An antibody Fv modelled against the probable excisionase HkaC

Target sequence: MQNDNHPDSLVDMKFMVRDSGFTSKYFYSQIKAGKLTPPQKFGRASRWPYQNYQNWKNQYLNPEKQKN

Starting Fv: VH: EVQLVESGGGLVQPGRSLRLSCAASGFPFENFVMHWVRQVPGKGLEWVSGIESPDNTAGYVKSVKGRFTISRDNAKNSLYLQMNSLRAEDTALYYCVKLQQLLSPGETPGSWGQGTLVTVSS VL: DIQMTQSPSTLSASVGDRVTITCRASQSISNYLAWYQQKPGKAPKFLIYKATNLSRGTPSRFSGSGDGTEFSLTISSLQPDDFATYYCLEQYSDPYTFGQGTKVEIK

Backbone model:
């Protein structure tokens, strides 16, 4: 099976929605909040480096909750 | 404390329409892809439809394509299923479902409502 | 569309038994598989997400394994509360597909 997890691989919004269960609206809010990087544009297509998505995911999974 | 409450089920004749509603609370509804799942009493589960936001991209199981329409109103934290041209095989308990694939520590897992019964009988 | 084949359909077991339920996908679904437990008259209860991760509140006697096309749910020592029907669900590609279910009954 081909590994799509190379750090320089690009992912799209459909992948991030599938991997997380969050909506694209949520991810746009995360971009606005500076928690996810803006996409690279390829014509009408939006793409993120796999590593940038993984960094976002790791922050979600390991939240900095000590400041409640 | 996630709550999903379905309504709008009932007894209808074949060929008629129903609209199901789901009231959501206890989580940021607009952040999650929402789904309908049905179960014929005493039988297995069948995914019916799902919808994301903001473009409301939706998917459907083949047996309901063209007859059912899923929609959401994020301002009202509500999910809907418009069911047209109902058939006897659509008889089932319909669940509103939050399917989740990423949980932070302490996060409540994905949740199901209690379901609303749709009976399609001549 | 992805086909999910769940086996066995029915499983008779005694308290204390080790129980294994399997699901096979018609194509790779990576690890996008969930396990649910359902008791009569109740909504399904979420047990395991992404094949191996126990949801909060799932007893540690439950474990999930697999990736790609072959997946298993194991109960290491069956308890009275575990007599129920179990379903797998692929969440790789819509339309999502449930397995047919496995009813775990008292022997």
């Amino acid at each position: 099976m081909q590994n799509d997890n190379h750090p320089d691989s690009l992912v799209d919004m459909k992948f991030m929605v599938r991997d997380s269960g969050f909506t694209s609206k949520y991810f746009y809010s995360q971009i606005k909040a500076g928690k996810l990087t803006p996409p690279q544009k390829f014509g009408r297509a939006s793409r993120w480096p796999y590593q940038n998505y993984q960094n976002w995911k790791n922050q979600y999974l390991n939240p900095e909750k000590q400041k409640n | 404390e996630v709550q999903l409450v379905e309504s709008g089920g009932g007894l209808v004749q074949p060929g008629r329409s129903l609209r199901l509603s789901c009231a959501a609370s206890g989580f940021p509804f607009e952040n999650f892809v929402m789904h309908w799942v049905r179960q014929v009493p005493g039988k297995g589960l069948e995914w019916v439809s799902g919808i994301e936001s903001p473009d409301n991209t939706a998917g459907y199981v083949k047996s309901v394509k063209g007859r059912f329409t899923i929609s959401r109103d994020n301002a009202k934290n509500s999910l809907y299923l418009q069911m047209n041209s109902l058939r006897a095989e659509d008889t089932a308990l319909y669940y509103c479902v939050k399917l989740q694939q990423l949980l932070s520590p302490g996060e409540t897992p994905g949740s199901w409502g209690q379901g609303t019964l749709v009976t399609v009988s001549s | 569309d992805i086909q999910m084949t769940q086996s066995p359909s029915t499983l008779s077991a005694s308290v204390g038994d080790r129980v294994t339920i399997t699901c096979r996908a018609s194509q790779s679904i990576s690890n996008y598989l969930a396990w649910y437990q359902q008791k009569p008259g109740k909504a399904p209860k979420f047990l395991i997400y992404k094949a191996t991760n126990l949801s909060r509140g799932t007893p540690s006697r439950f474990s999930g394994s697999g990736d790609g096309t072959e997946f298993s749910l194991t109960i290491s020592s069956l308890q009275p509360d575990d007599f129920a029907t179990y379903y797998c669900l692929e969440q790789y590609s819509d339309p999502y597909t449930f397995g047919q279910g496995t009813k775990v009954e008292i022997k």

The site on HkaC comprised helical residues between F15 and S20, the loop G21, F22 and T23, the helical stretch S24 to Y26, and a further helical patch around K57, Y60 and L61. All structures and binding effects reported here came from computation, not measurement. Binder residues carry H: or L: for the heavy or light chain, numbered sequentially along each, and target residues have no prefix.

In the starting model, CDR-H1 and CDR-H2 lay along G21 to Y26, CDR-H3 reached from R18 to L61, and the light chain met R18 and D19. Each variant was made from, and compared with, the working design, meaning the best one up to that point.

Introducing H:P105Y+L:Y32L+L:K50N lowered the predicted affinity, and the complex could not be modelled with confidence. L:Y32 had lain against R18 and D19 and hydrogen-bonded to D19, while L:K50 had formed a salt bridge with D19 and a hydrogen bond to its backbone. Leucine has no hydroxyl and asparagine no charge, so the hold on D19 probably suffered. H:P105 had only grazed L61 and P63, but its replacement may also have contributed.

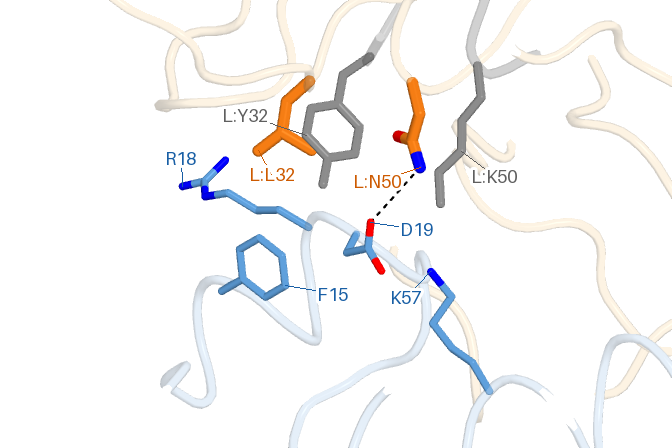
L:K50N and L:Y32L near F15, R18, D19 and K57, with old side chains gray, new ones orange and target residues blue. The close-ups each come from a single predicted structure, whose polar contacts are dashed; only those that persist from model to model count as bonds in the text.

For H:L102Y, the computed result was weaker binding. The leucine had nestled among S20, W56, K57, Y60 and L61, and the tyrosine variant had no reliable placement. A larger, rigid ring with a polar tip may have been a poor match for that largely nonpolar hollow.

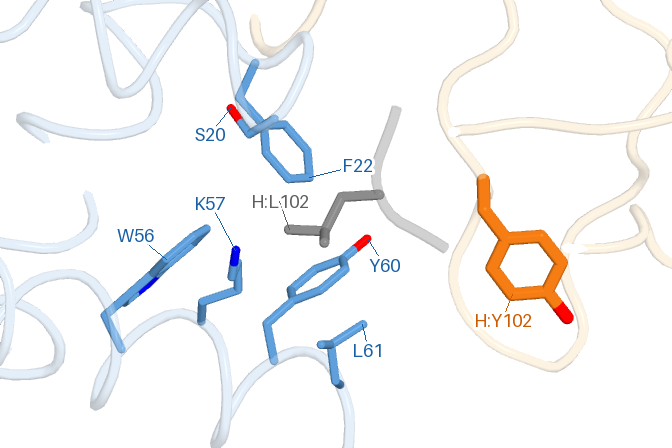
H:L102Y laid onto the earlier pose, with S20, F22, W56, K57, Y60 and L61.

Swapping in H:E52D left the Fv a stronger predicted binder, and this became the working design. Like the glutamate, the aspartate hydrogen-bonded to both the side chain and backbone of S24, and it also rested against T23. The shorter arm presumably held the carboxylate in place with less flexibility to give up. Nearby, H:E30 traded its packing against K25 for a salt bridge, while H:S53 lost one hydrogen bond to S24.

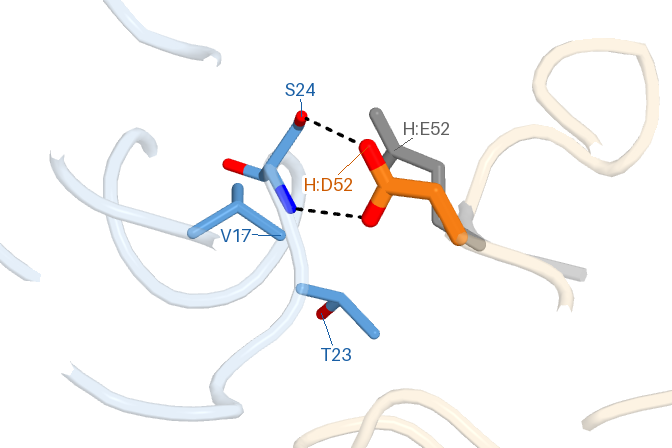
H:E52D with V17, T23 and S24.

After L:S30A, the modelled interface was about as stable as before. Neither serine nor alanine made lasting contact with the target, so the hydroxyl apparently mattered little. H:P105 picked up packing against L61 without evident benefit, and the replacement was not kept.

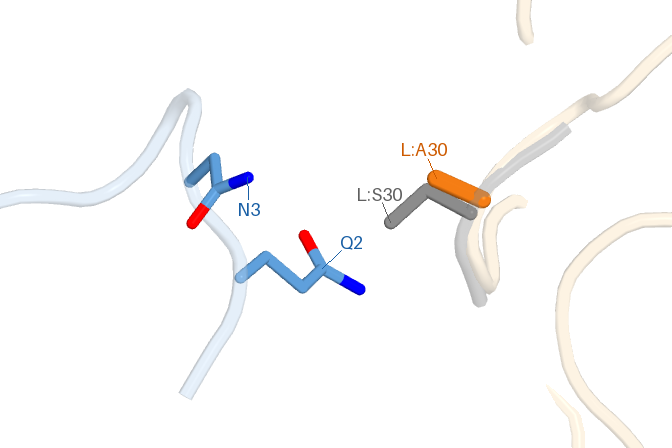
L:S30A with Q2 and N3.

H:P105L+L:K50R made for a much worse predicted binder, with no trustworthy model of the complex. Arginine preserved the positive charge that had paired with D19, but its broad head may not have fitted where the lysine amine sat, close to the like-charged K57. Alternatively, losing proline may have loosened CDR-H3. The two effects could not be separated.

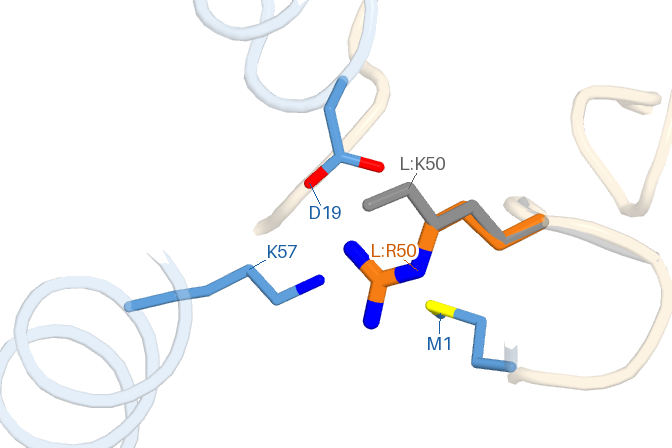
L:K50R laid onto the earlier pose, with M1, D19 and K57.

Introducing H:E30K+H:Q101L sharply lowered the predicted affinity and left the binding arrangement uncertain. H:E30 had made a backbone hydrogen bond to T23 and a salt bridge with K25, which a lysine would be expected to repel. H:Q101 had rested on S20 and hydrogen-bonded to the backbone of R18, a bond that a leucine side chain cannot make. Either change could have accounted for the loss.

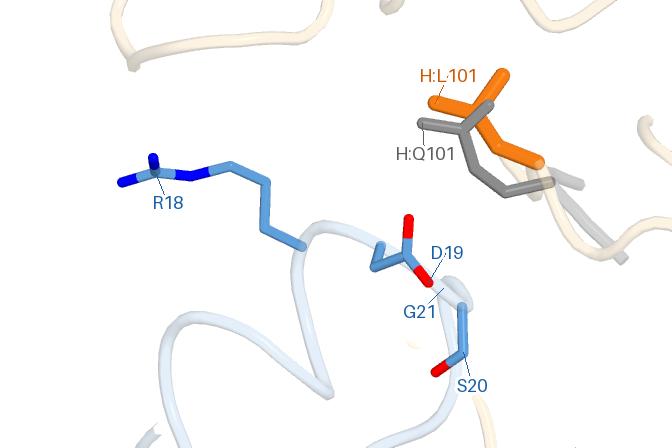
H:Q101L with R18, D19, S20 and G21.

The calculation for H:L102N gave far weaker binding and no dependable complex. Asparagine is close to leucine in size, but its amide needs hydrogen-bond partners and is a poor substitute for hydrocarbon against W56, Y60 and L61. Together with the tyrosine result, this suggested that the hollow needed both moderate size and nonpolar character.

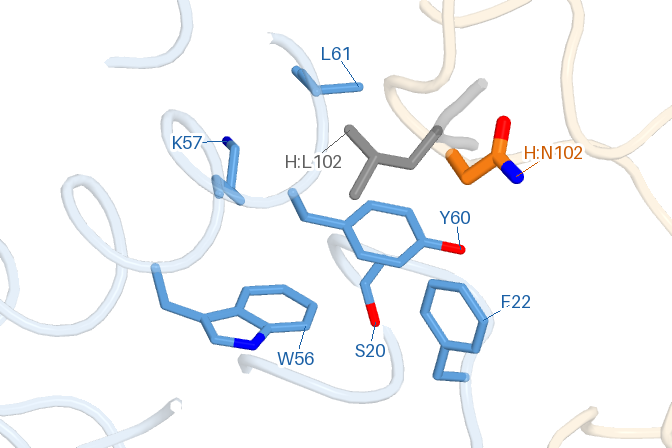
H:L102N with S20, F22, W56, K57, Y60 and L61.

Swapping in L:K50E left a much weaker predicted binder, which could not be placed confidently on the target. This single replacement put a negative charge next to D19 and removed the amine that had bonded to its side chain and backbone. Any relief from the repulsion with K57 evidently fell short, pointing to D19 as the more important partner.

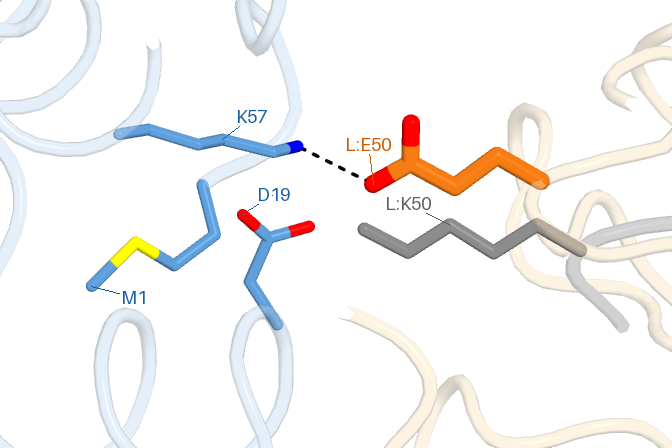
L:K50E with M1, D19 and K57.

With H:L102N+H:E107W, the interface was predicted to be less stable. Besides removing the leucine from its hollow, the pair replaced a glutamate that had packed against and hydrogen-bonded to Y60. The loss was smaller than with H:L102N alone, but neither variant gave a reliable structure, so no compensating tryptophan contact could be identified.

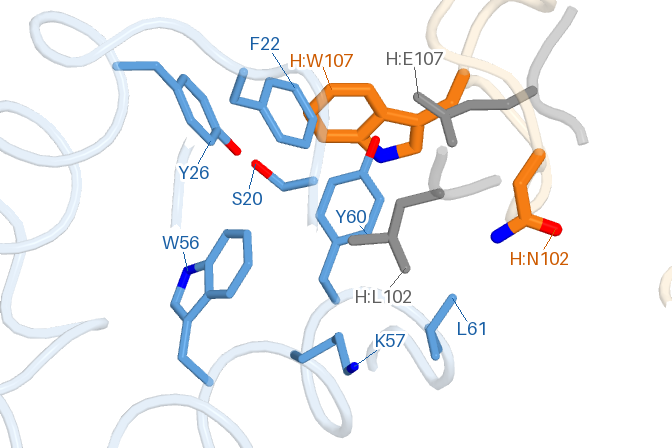
H:L102N+H:E107W laid onto the earlier pose, with S20, F22, Y26, W56, K57, Y60 and L61.

H:S104T+L:S30G made for an essentially unchanged binder in the prediction, and neither was kept. Threonine leaned on Y60 as serine had, and the light-chain glycine, like the serine before it, had no persistent partner. H:E107 stopped packing against Y60 at no apparent net cost.

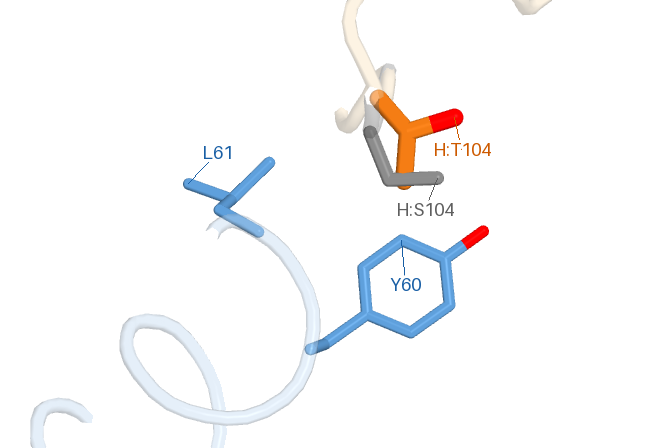
H:S104T with Y60 and L61.

Introducing H:L103P+H:S104P greatly raised the predicted affinity, and both were carried forward. The contacts did not explain the gain. H:P103 only brushed L61, as the leucine had, and H:P104 took over the serine's packing against Y60. Meanwhile, the salt bridge from H:E30 to K25 and the contacts of H:E107 with Y60 disappeared. Because proline restricts the backbone, the new run of three, H:P103 to H:P105, may have held CDR-H3 in a shape that presented H:L102 well. Neither replacement was tested alone.

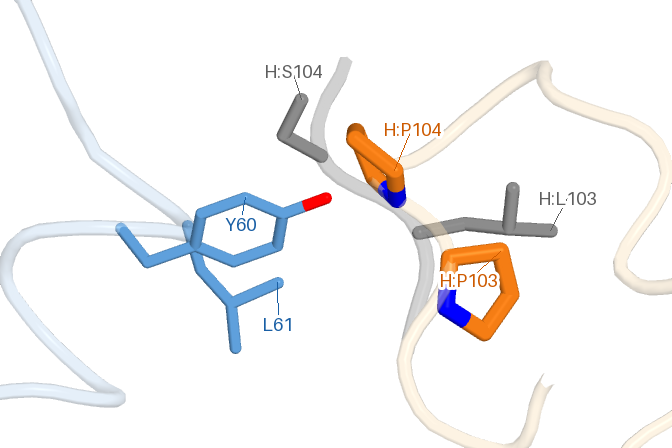
H:L103P+H:S104P with Y60 and L61.

H:T108L was computed to weaken binding, although neither residue touched the target consistently. H:L102 lost its contact with W56 and H:P104 its contact with Y60, while H:P103 settled against L61. The effect was therefore probably indirect, through a shift in the loop.

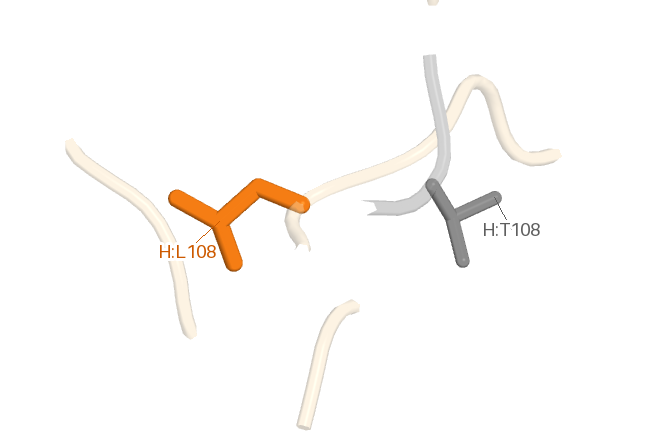
H:T108L, with the old binder laid onto the new pose and no target residue close enough to draw.

Swapping in H:F32L+H:P104S+L:Y32R left an about equally good predicted binder, and the working design stayed as it was. Leucine maintained the packing against F22, and the restored serine hydrogen-bonded to Y60 where proline had packed. Arginine formed a salt bridge with D19 but gave up the tyrosine's contact with R18, which L:Y92 also lost. Gains and losses may have cancelled, so no single replacement was shown to be neutral.

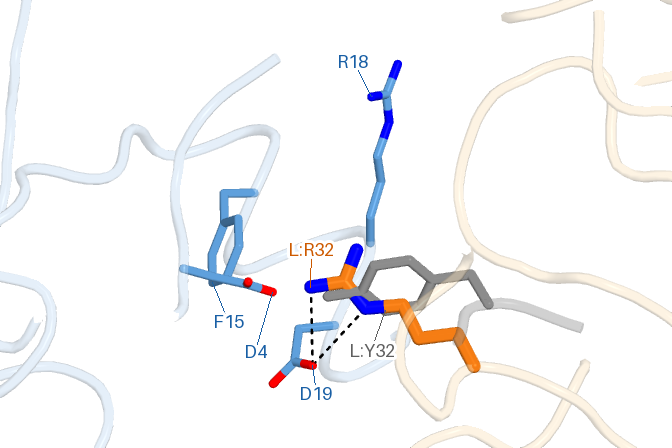
L:Y32R with D4, F15, R18 and D19.

The modelled interface after H:F32G+H:L99F+H:L102Y was far less stable. Glycine abandoned the packing against F22 and only skimmed G21 and T23, and H:F99 lost the leucine's faint contact with G21. H:Y102 made a backbone hydrogen bond with S20 and lay against K57, but lacked the leucine's packing with Y60 and L61. H:Q101 gained contact with F22 and H:P103 with L61, yet the former lost its bond to R18, and H:P104 left Y60. Poorer packing at both nonpolar patches was a likely cause.

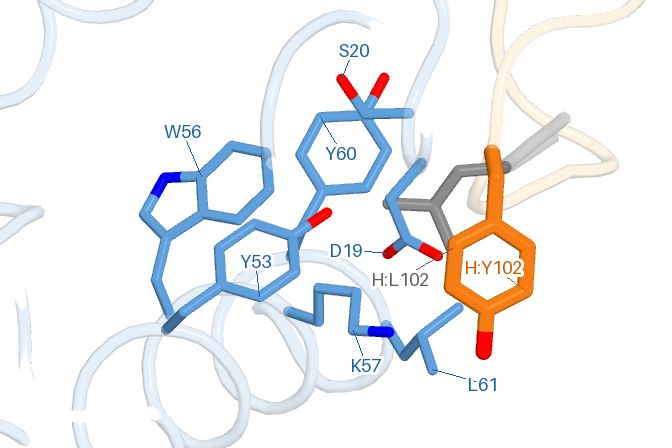
H:L102Y with D19, S20, Y53, W56, K57, Y60 and L61.

H:N31S+L:Y32W+L:K50D made for a far worse predicted binder, with no convincing placement. Aspartate brought a negative charge to D19, as the earlier glutamate had, and was the likeliest cause. However, tryptophan also removed the hydroxyl of L:Y32, and serine offered less surface than H:N31 had laid against F22 and Y26.

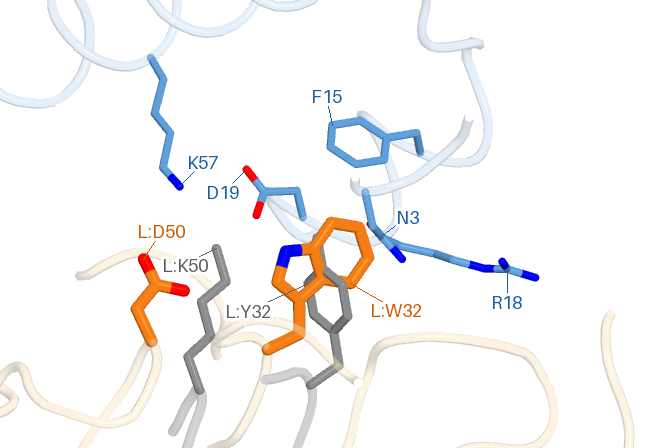
L:Y32W and L:K50D with N3, F15, R18, D19 and K57.

Introducing H:N31I+H:P54D+H:N56S raised the predicted affinity, and all three were kept. Isoleucine retained the backbone hydrogen bond with T23 and the packing against F22 and Y26, whose rings plausibly suited a nonpolar neighbour. H:D54 gave up the proline's contact with K25, and H:56 remained clear of the target. H:S53 exchanged its packing on T23 and backbone bond with S24 for side-chain hydrogen bonds to S24 and the backbone of K25. H:E30 lost its bond to T23, and H:P103 gained packing against L61. The credit could not be assigned to any one replacement.

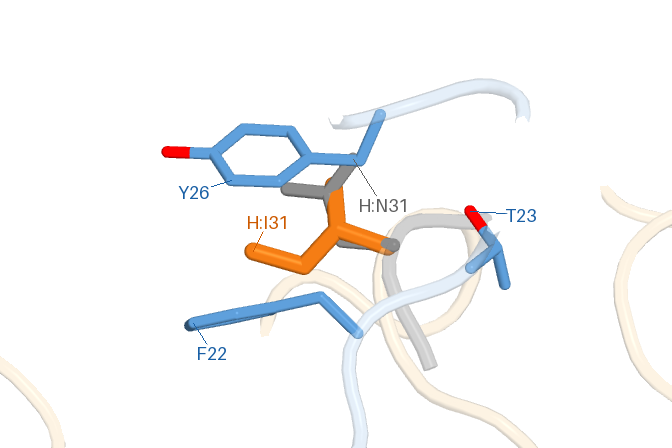
H:N31I with F22, T23 and Y26.

The best design overall combined H:N31I+H:E52D+H:P54D+H:N56S+H:L103P+H:S104P. It was predicted to bind far better than the starting Fv, and its interface was modelled with confidence.

Final Fv: VH: EVQLVESGGGLVQPGRSLRLSCAASGFPFEIFVMHWVRQVPGKGLEWVSGIDSDDSTAGYVKSVKGRFTISRDNAKNSLYLQMNSLRAEDTALYYCVKLQQLPPPGETPGSWGQGTLVTVSS VL: DIQMTQSPSTLSASVGDRVTITCRASQSISNYLAWYQQKPGKAPKFLIYKATNLSRGTPSRFSGSGDGTEFSLTISSLQPDDFATYYCLEQYSDPYTFGQGTKVEIK

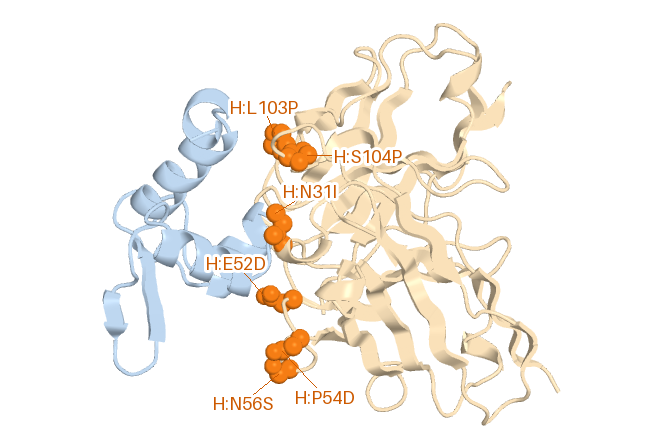
The final complex, with the target pale blue, the binder pale orange and side chains that differ from the start as orange spheres.

Against this target, the predictions favored a medium-sized nonpolar side chain at H:102, where leucine finally sat among S20, K57 and Y60, followed by a proline-rich stretch lying against Y60 and L61. They favored lysine at L:50 to pair with D19, supported by tyrosine at L:32, with H:Q101 and L:Y92 engaging R18. Along the target's loop, the preferred arrangement had nonpolar side chains at H:31 and H:32 covering F22, backbone hydrogen bonds from H:31 and H:33 to T23 and G21, and short polar residues, H:D52 and H:S53, bonding to S24 and the backbone of K25.

The clearest things to avoid, by these predictions, were an acidic residue at L:50, asparagine or tyrosine at H:102, and leucine at H:108. Replacing H:Q101 or H:P105, or stripping the side chain from H:32, also accompanied losses, though only in combination with other changes. Small residues at L:30 made little difference.